# Mutating a minibinder against a DUF4468 domain-containing protein

The target is a DUF4468 domain-containing protein from Catalimonadaceae.

Target sequence: MRTFILIIGYWLMISVSLYAQAPHSGSVILTNQTQVEGKVDINSFINSAIVTTPDERQLTYHASMIDEIVTVDDCDQMRTFRCYDYRSNSFFDRMEKKLFQVVSDGSIVLLRRVFEYDIFDADDEYTVQEWYYVTEKNKVERIRNFRRQVLPLMNDYAEEMQAFRSRNNIKLRRLNDEVSMFLMVSYYNRLHTLEEDTALSQLTSK

Starting binder sequence: MTPAEFREIVRAIAREFAPGEPEMQEILIEYLRIMHTGSKALLDAMIQDVREVFEEERRRREAAARRR

In silico complex, binder last:
């Protein structure tokens, strides 16, 4: 019995290690505005970024020390991560600084945290994602029901958002469907960008 | 996969699922670009999730057309 449990624990540890993604080239901007360049590995489990500098030193930065991270993957796709305060336990009223990937930026900031597991198969990755949004005053909330929590924030463009849903057949299914959430938030943010550009054009048209 | 191959794949997918909707195409390309985590298997899974959203609506339209 005890030997069997130890073997399973060892196997799980090996499997997780073998499937960790390679770090991407990136830049970490610290809260003191110092910039650290290297291969960046972001680990949501420990809420930290591990930077391997070109001289092969490993530097670990907890989210509390980080302002922003930008990485570039092997397909030249850029990713942005930011630190936000998050209420981790409302009973103790505890705020924690956490790293989030910025998935859509604008009037509503759509965020995610990615947890990578490899428990069962050498060729497969298993991921868990947590989705969040930010409104004014940098208050971060977890998305548990998009239609109830986030959609009402779009009421200043309610007609435009309904037209967008209808012409593209976006159903906002009862689960938090990530495709639908991204489409809705990104379109909403584009409406606000257009409004800002129009206002600037009117100010400068004299 | 090269950056150029990736870009062509995501453009092709966006044109397939949002034909004649350039704004939706741009948003789909952005989705696939941002959500891609360096794994081809994950990219294929994300494309399948997009396909399922659009195929459900296509089946509804086809069922409605048969009732005419």

All structures and effects described here come from a prediction model, not from measurement, and real binding may differ.

## Trial 1: I27->T

I27->T is expected to reduce affinity sharply. In the starting binder, I27 on helix 2 lies against target F164, F182, L183, S186, Y187 and R190. With threonine, the binder cannot be placed reliably. A likely reason is that the smaller side chain covers less of this largely hydrophobic patch and brings a hydroxyl into it. The starting design remains the parent.

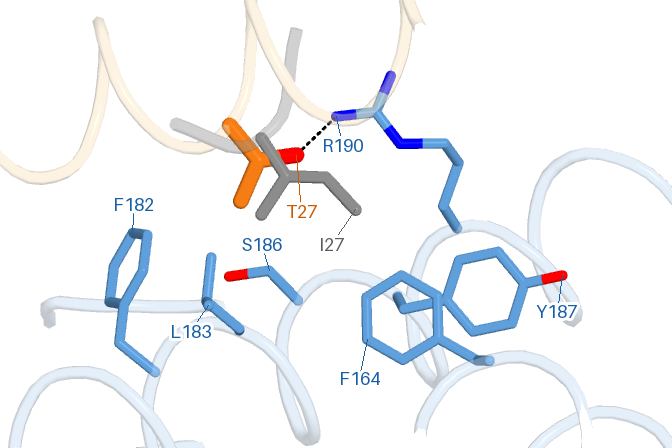
I27->T, with the old side chain in gray, the new one in orange, and target F164, F182, L183, S186, Y187 and R190 in blue. These views use one predicted model apiece and draw its polar contacts as dashes; a bond that most other predictions lack is treated as absent in the text.

## Trial 2: I27->L/R58->L

With I27->L/R58->L, predicted affinity is higher. Binder L27 keeps the partners of isoleucine except target F182, so the patch stays covered by a hydrophobic side chain. Position 58 on helix 3 has no consistent target contact before or after. Elsewhere, binder E56 gains a salt bridge to target K171, while binder E21 loses its bridge to R167. Neither mutation can be credited alone, and both enter the parent.

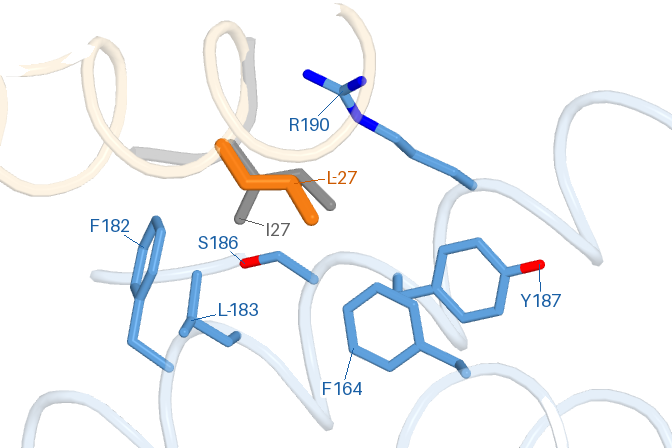
I27->L among target F164, F182, L183, S186, Y187 and R190.

## Trial 3: E57->V

E57->V is expected to enhance affinity. On binder helix 3, E57 only grazes target N169, whereas valine rests against both N168 and N169. A compact, uncharged side chain may settle against these neutral amides more easily than a strongly hydrated carboxylate. The gain comes despite lost salt bridges from binder E23 to target R167 and from binder E56 to target K171. V57 is carried forward.

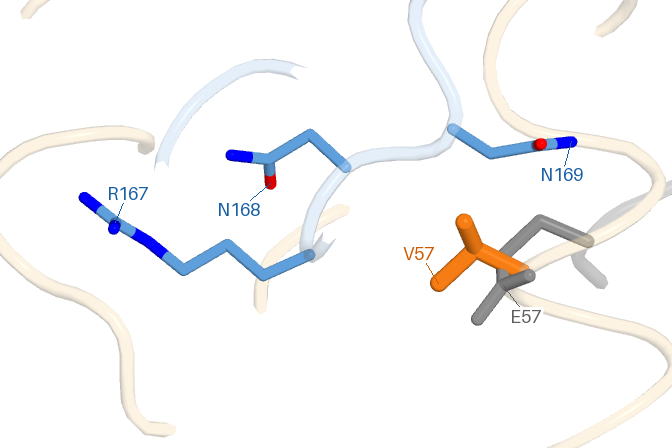
E57->V beside target R167, N168 and N169.

## Trial 4: E23->Q/Y31->H

Predicted affinity is much lower for E23->Q/Y31->H, both on helix 2. Binder Q23 contacts target Y187 just as glutamate does. Binder H31 keeps target V179 and F182 but loses the tyrosine's hydrogen bond and packing with E178. The smaller, more polar ring may suit this surface poorly, though removing the charge at position 23 could also contribute. The parent is unchanged.

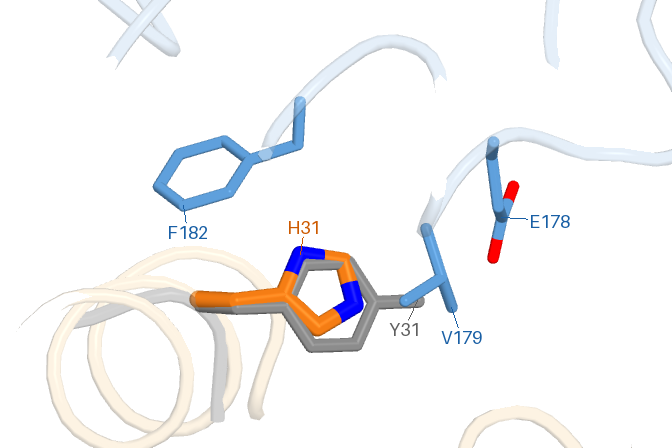
Y31->H with target E178, V179 and F182.

## Trial 5: Y31->H/E52->P

Y31->H/E52->P is expected to reduce affinity greatly. No dependable binding arrangement emerges, so new contacts cannot be read. Binder E52 has no lasting target contact in the parent, but proline there removes a backbone hydrogen-bond donor and may distort helix 3. Histidine at position 31 is shared with the previous trial, which makes it a suspect without isolating it. Both mutations are dropped.

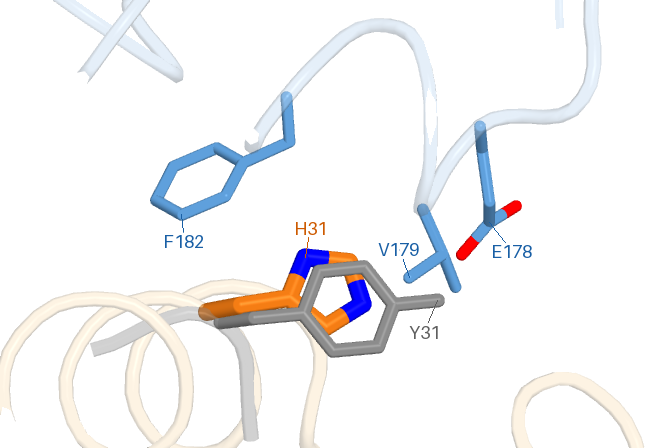
Y31->H near target E178, V179 and F182.

## Trial 6: L27->M/E52->D

L27->M/E52->D leaves predicted affinity about the same. Binder M27 still reaches target F164, S186, Y187 and R190, though no longer L183, and D52 makes no regular target contact. Methionine seems an adequate hydrophobic substitute. The hydrogen bond from binder Y31 to target E178 also disappears, suggesting that it is not essential. The parent stays.

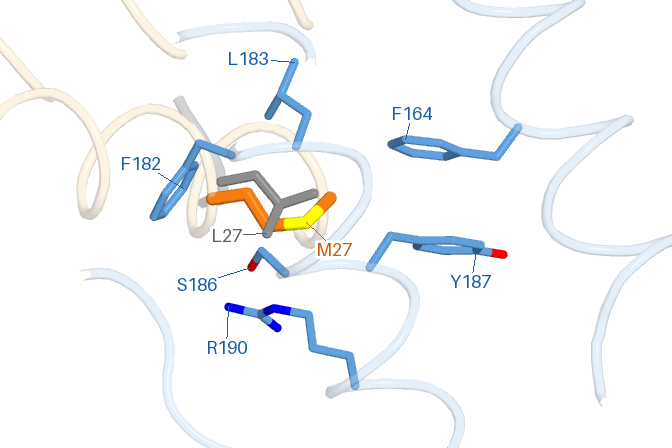
L27->M among target F164, F182, L183, S186, Y187 and R190.

## Trial 7: L27->G

For L27->G, predicted affinity is lower. Glycine only brushes target F182, L183, S186 and R190, probably leaving the patch underfilled and helix 2 more flexible. Binder I34, F54 and V57 lose contacts with target Q101, L183 and N168, respectively. New contacts, including a hydrogen bond from binder E30 to target S186, apparently do not compensate. The penalty is milder than for threonine, so size alone is unlikely to explain both, although the parents differ. L27 is retained.

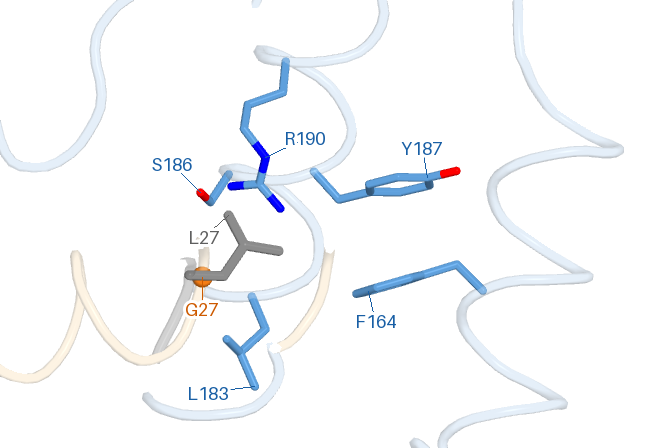
L27->G facing target F164, L183, S186, Y187 and R190.

## Trial 8: E21->P

E21->P is expected to reduce affinity substantially. In the loop before helix 2, binder E21 makes only glancing contact with target N168. Proline instead leans on R167, and the binder shifts on the target. Binder P3 loses target C75 and D76, and F6 loses C75, while binder K40 and L43 meet C75 and Q77, respectively. Proline's restricted backbone may reshape the loop and displace helix 1. The mutation is not kept.

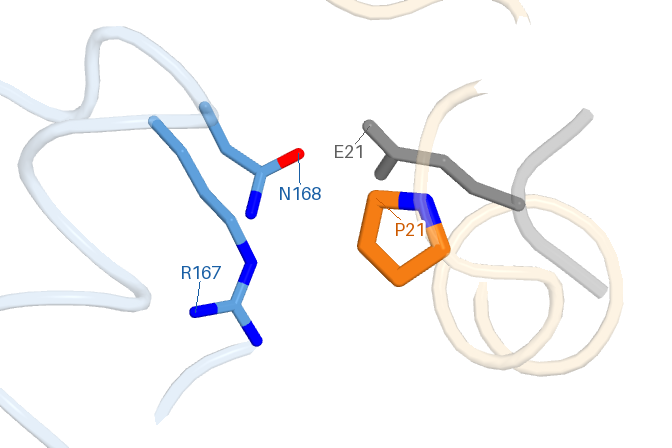
E21->P next to target R167 and N168.

## Trial 9: E23->F/I34->V

Predicted affinity is essentially unchanged by E23->F/I34->V. Binder F23 keeps target Y187 and adds R190, while binder L27 loses both, along with S186. At the far end of helix 2, V34 retains packing with target V103 and a backbone hydrogen bond to Q101, but loses the bond to R79. The aromatic ring may simply take over surface from L27, or the mutations may offset each other. The parent stands.

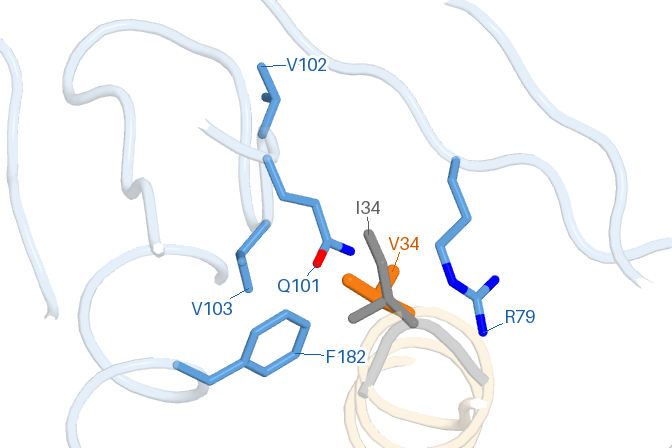
I34->V with target R79, Q101, V102, V103 and F182.

## Trial 10: P3->Y

P3->Y gives a far lower predicted affinity. In the parent, P3 at the start of helix 1 sits against target C75 and D76. The variant has no trustworthy placement on the target. Tyrosine may be too bulky here, or the helix may depend on proline's rigidity at its first turn. P3 stays.

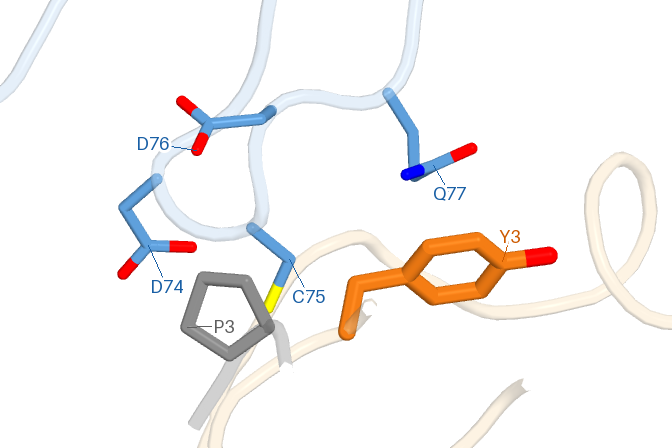
P3->Y beside target D74, C75, D76 and Q77.

## Trial 11: P3->E/F6->R

P3->E/F6->R is expected to reduce affinity severely. The parent's P3 and F6 together cover target C75, D76 and Q77, and with both replaced the binding mode is uncertain. Charged side chains probably substitute poorly for this nonpolar packing, and glutamate may be repelled by target D74 and D76. Neither mutation is adopted.

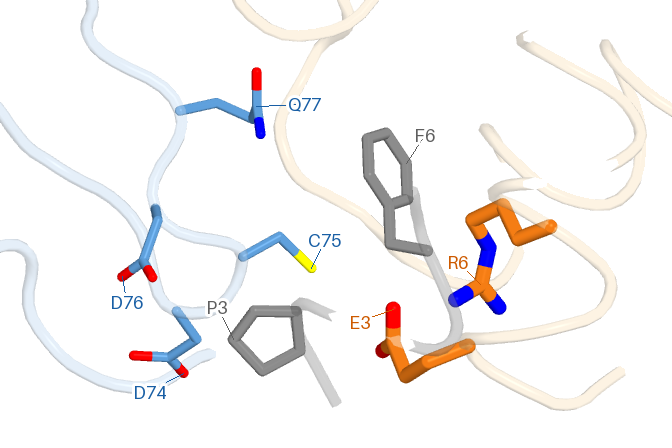
P3->E/F6->R, overlaid on the parent's pose, with target D74, C75, D76 and Q77.

## Trial 12: P3->E/E30->R

With P3->E/E30->R, predicted affinity is much lower. Again the complex cannot be modelled with confidence. Binder E30 on helix 2 normally touches target F182 and forms a salt bridge with R190, so arginine would put like charges together. The mutations are not separated, but every variant lacking P3 so far fares badly, consistent with a need for its compact, rigid ring. The parent is kept.

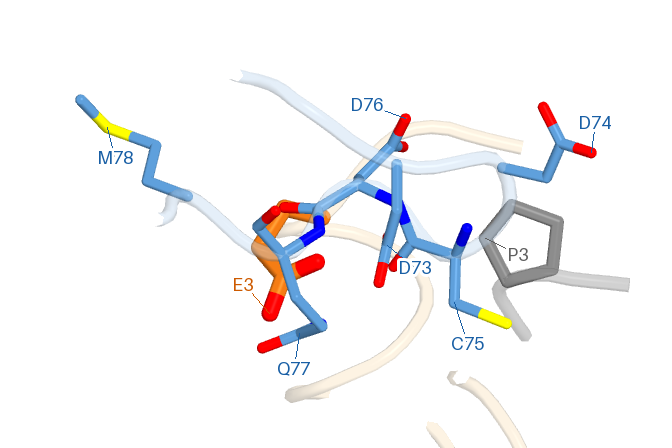
P3->E, superimposed on the parent's pose, with target D73 through M78.

## Trial 13: Y31->L/V57->A

Y31->L/V57->A is expected to reduce affinity. Binder L31 holds target V179 and F182 but gives up E178, and A57 no longer reaches N168 or N169. Binder L27 also loses target L183, and the I34 backbone trades a hydrogen bond with target R79 for one with R112. Both side chains shrink, so lost packing at either could be responsible. Neither change is carried forward.

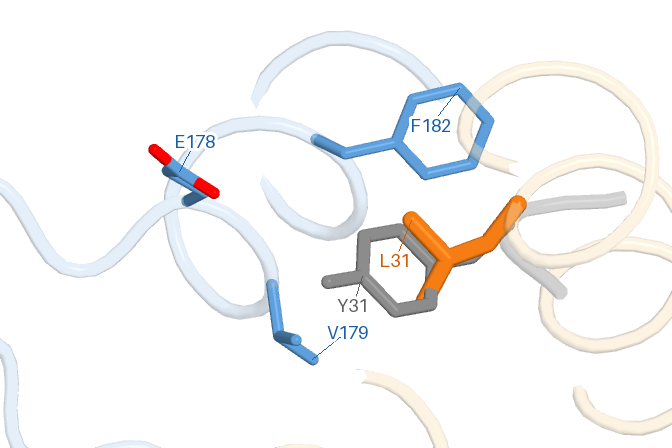
Y31->L with target E178, V179 and F182.

## Trial 14: G38->A

Predicted affinity is lower with G38->A. Neither residue, in the binder loop between helices 2 and 3, contacts the target consistently, so direct contacts do not explain the result. Binder I34 loses its backbone hydrogen bond to target Q101, while binder E52 gains a salt bridge to R174. Glycine may permit a turn geometry that alanine strains. G38 remains.

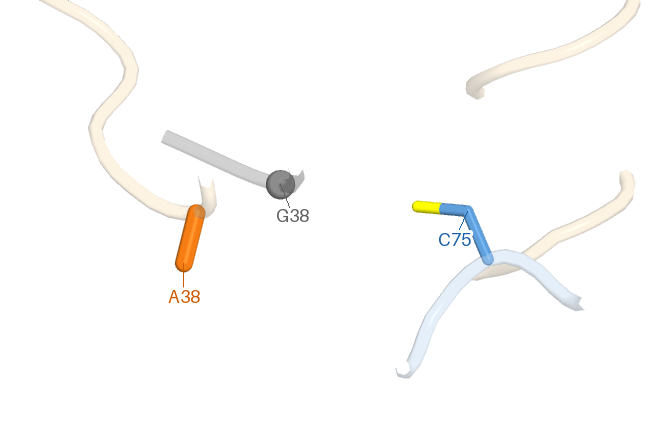
G38->A shown with target C75.

## Trial 15: L28->I/M46->L

L28->I/M46->L is expected to enhance affinity. Binder L28 on helix 2 only skims target L183, and I28 has no persistent target contact. Nor does position 46 on helix 3, before or after. Binder Y31 loses its hydrogen bond to target E178. The contacts do not account for the gain, though better packing between the binder's own helices is one possibility. Both mutations are kept.

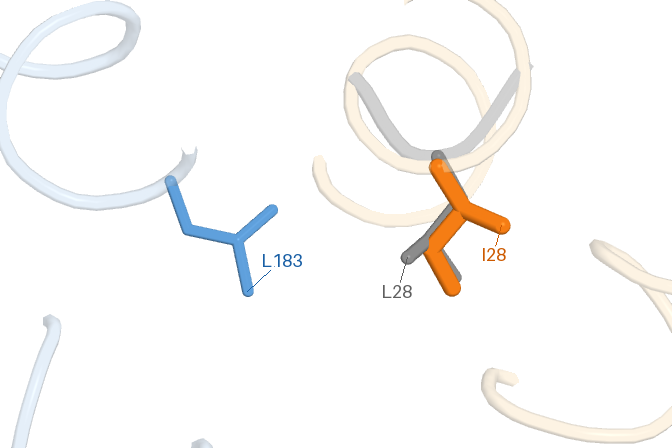
L28->I shown with target L183.

## The resulting design

The best design overall comes from trial 15 and carries I27->L/L28->I/M46->L/E57->V/R58->L. Its predicted affinity is much higher than that of the starting binder, and its interface is modelled with confidence.

Final binder sequence: MTPAEFREIVRAIAREFAPGEPEMQELIIEYLRIMHTGSKALLDALIQDVREVFEEVLRRREAAARRR

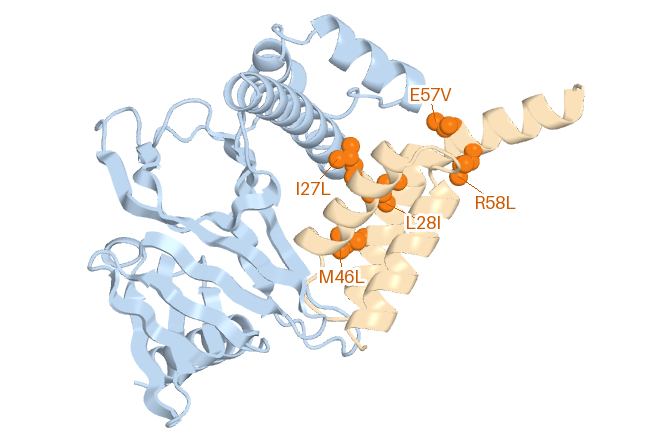
The final complex, with the target in pale blue, the binder in pale orange, and side chains that differ from the start as orange spheres.

## What this target wants from a binder

The predictions favor a hydrophobic face on helix 2. Binder M24 and L27 cover the area around target F164 and L183, and Y31 lies on V179 and F182. Position 27 suits a sizeable nonpolar side chain such as leucine or methionine. Tyrosine appears preferable at 31, although its replacements come only in pairs of mutations and its hydrogen bond seems dispensable. Alongside, binder E26 pairs with target R190, and the backbone of binder R33, I34 and H36 hydrogen-bonds to target R79.

On helix 1, the models favor P3 and F6 against target C75 to Q77. On helix 3, nonpolar V50, V53 and F54 meet target V179 and L183. Valine is favored over glutamate at 57, although its packing is not among the final design's main contacts.

The predictions argue against threonine or glycine at binder position 27, replacing P3 or G38, and proline at 21. Proline at 52 and arginine at 6 or 30 are also suspect, but each appears only alongside another mutation.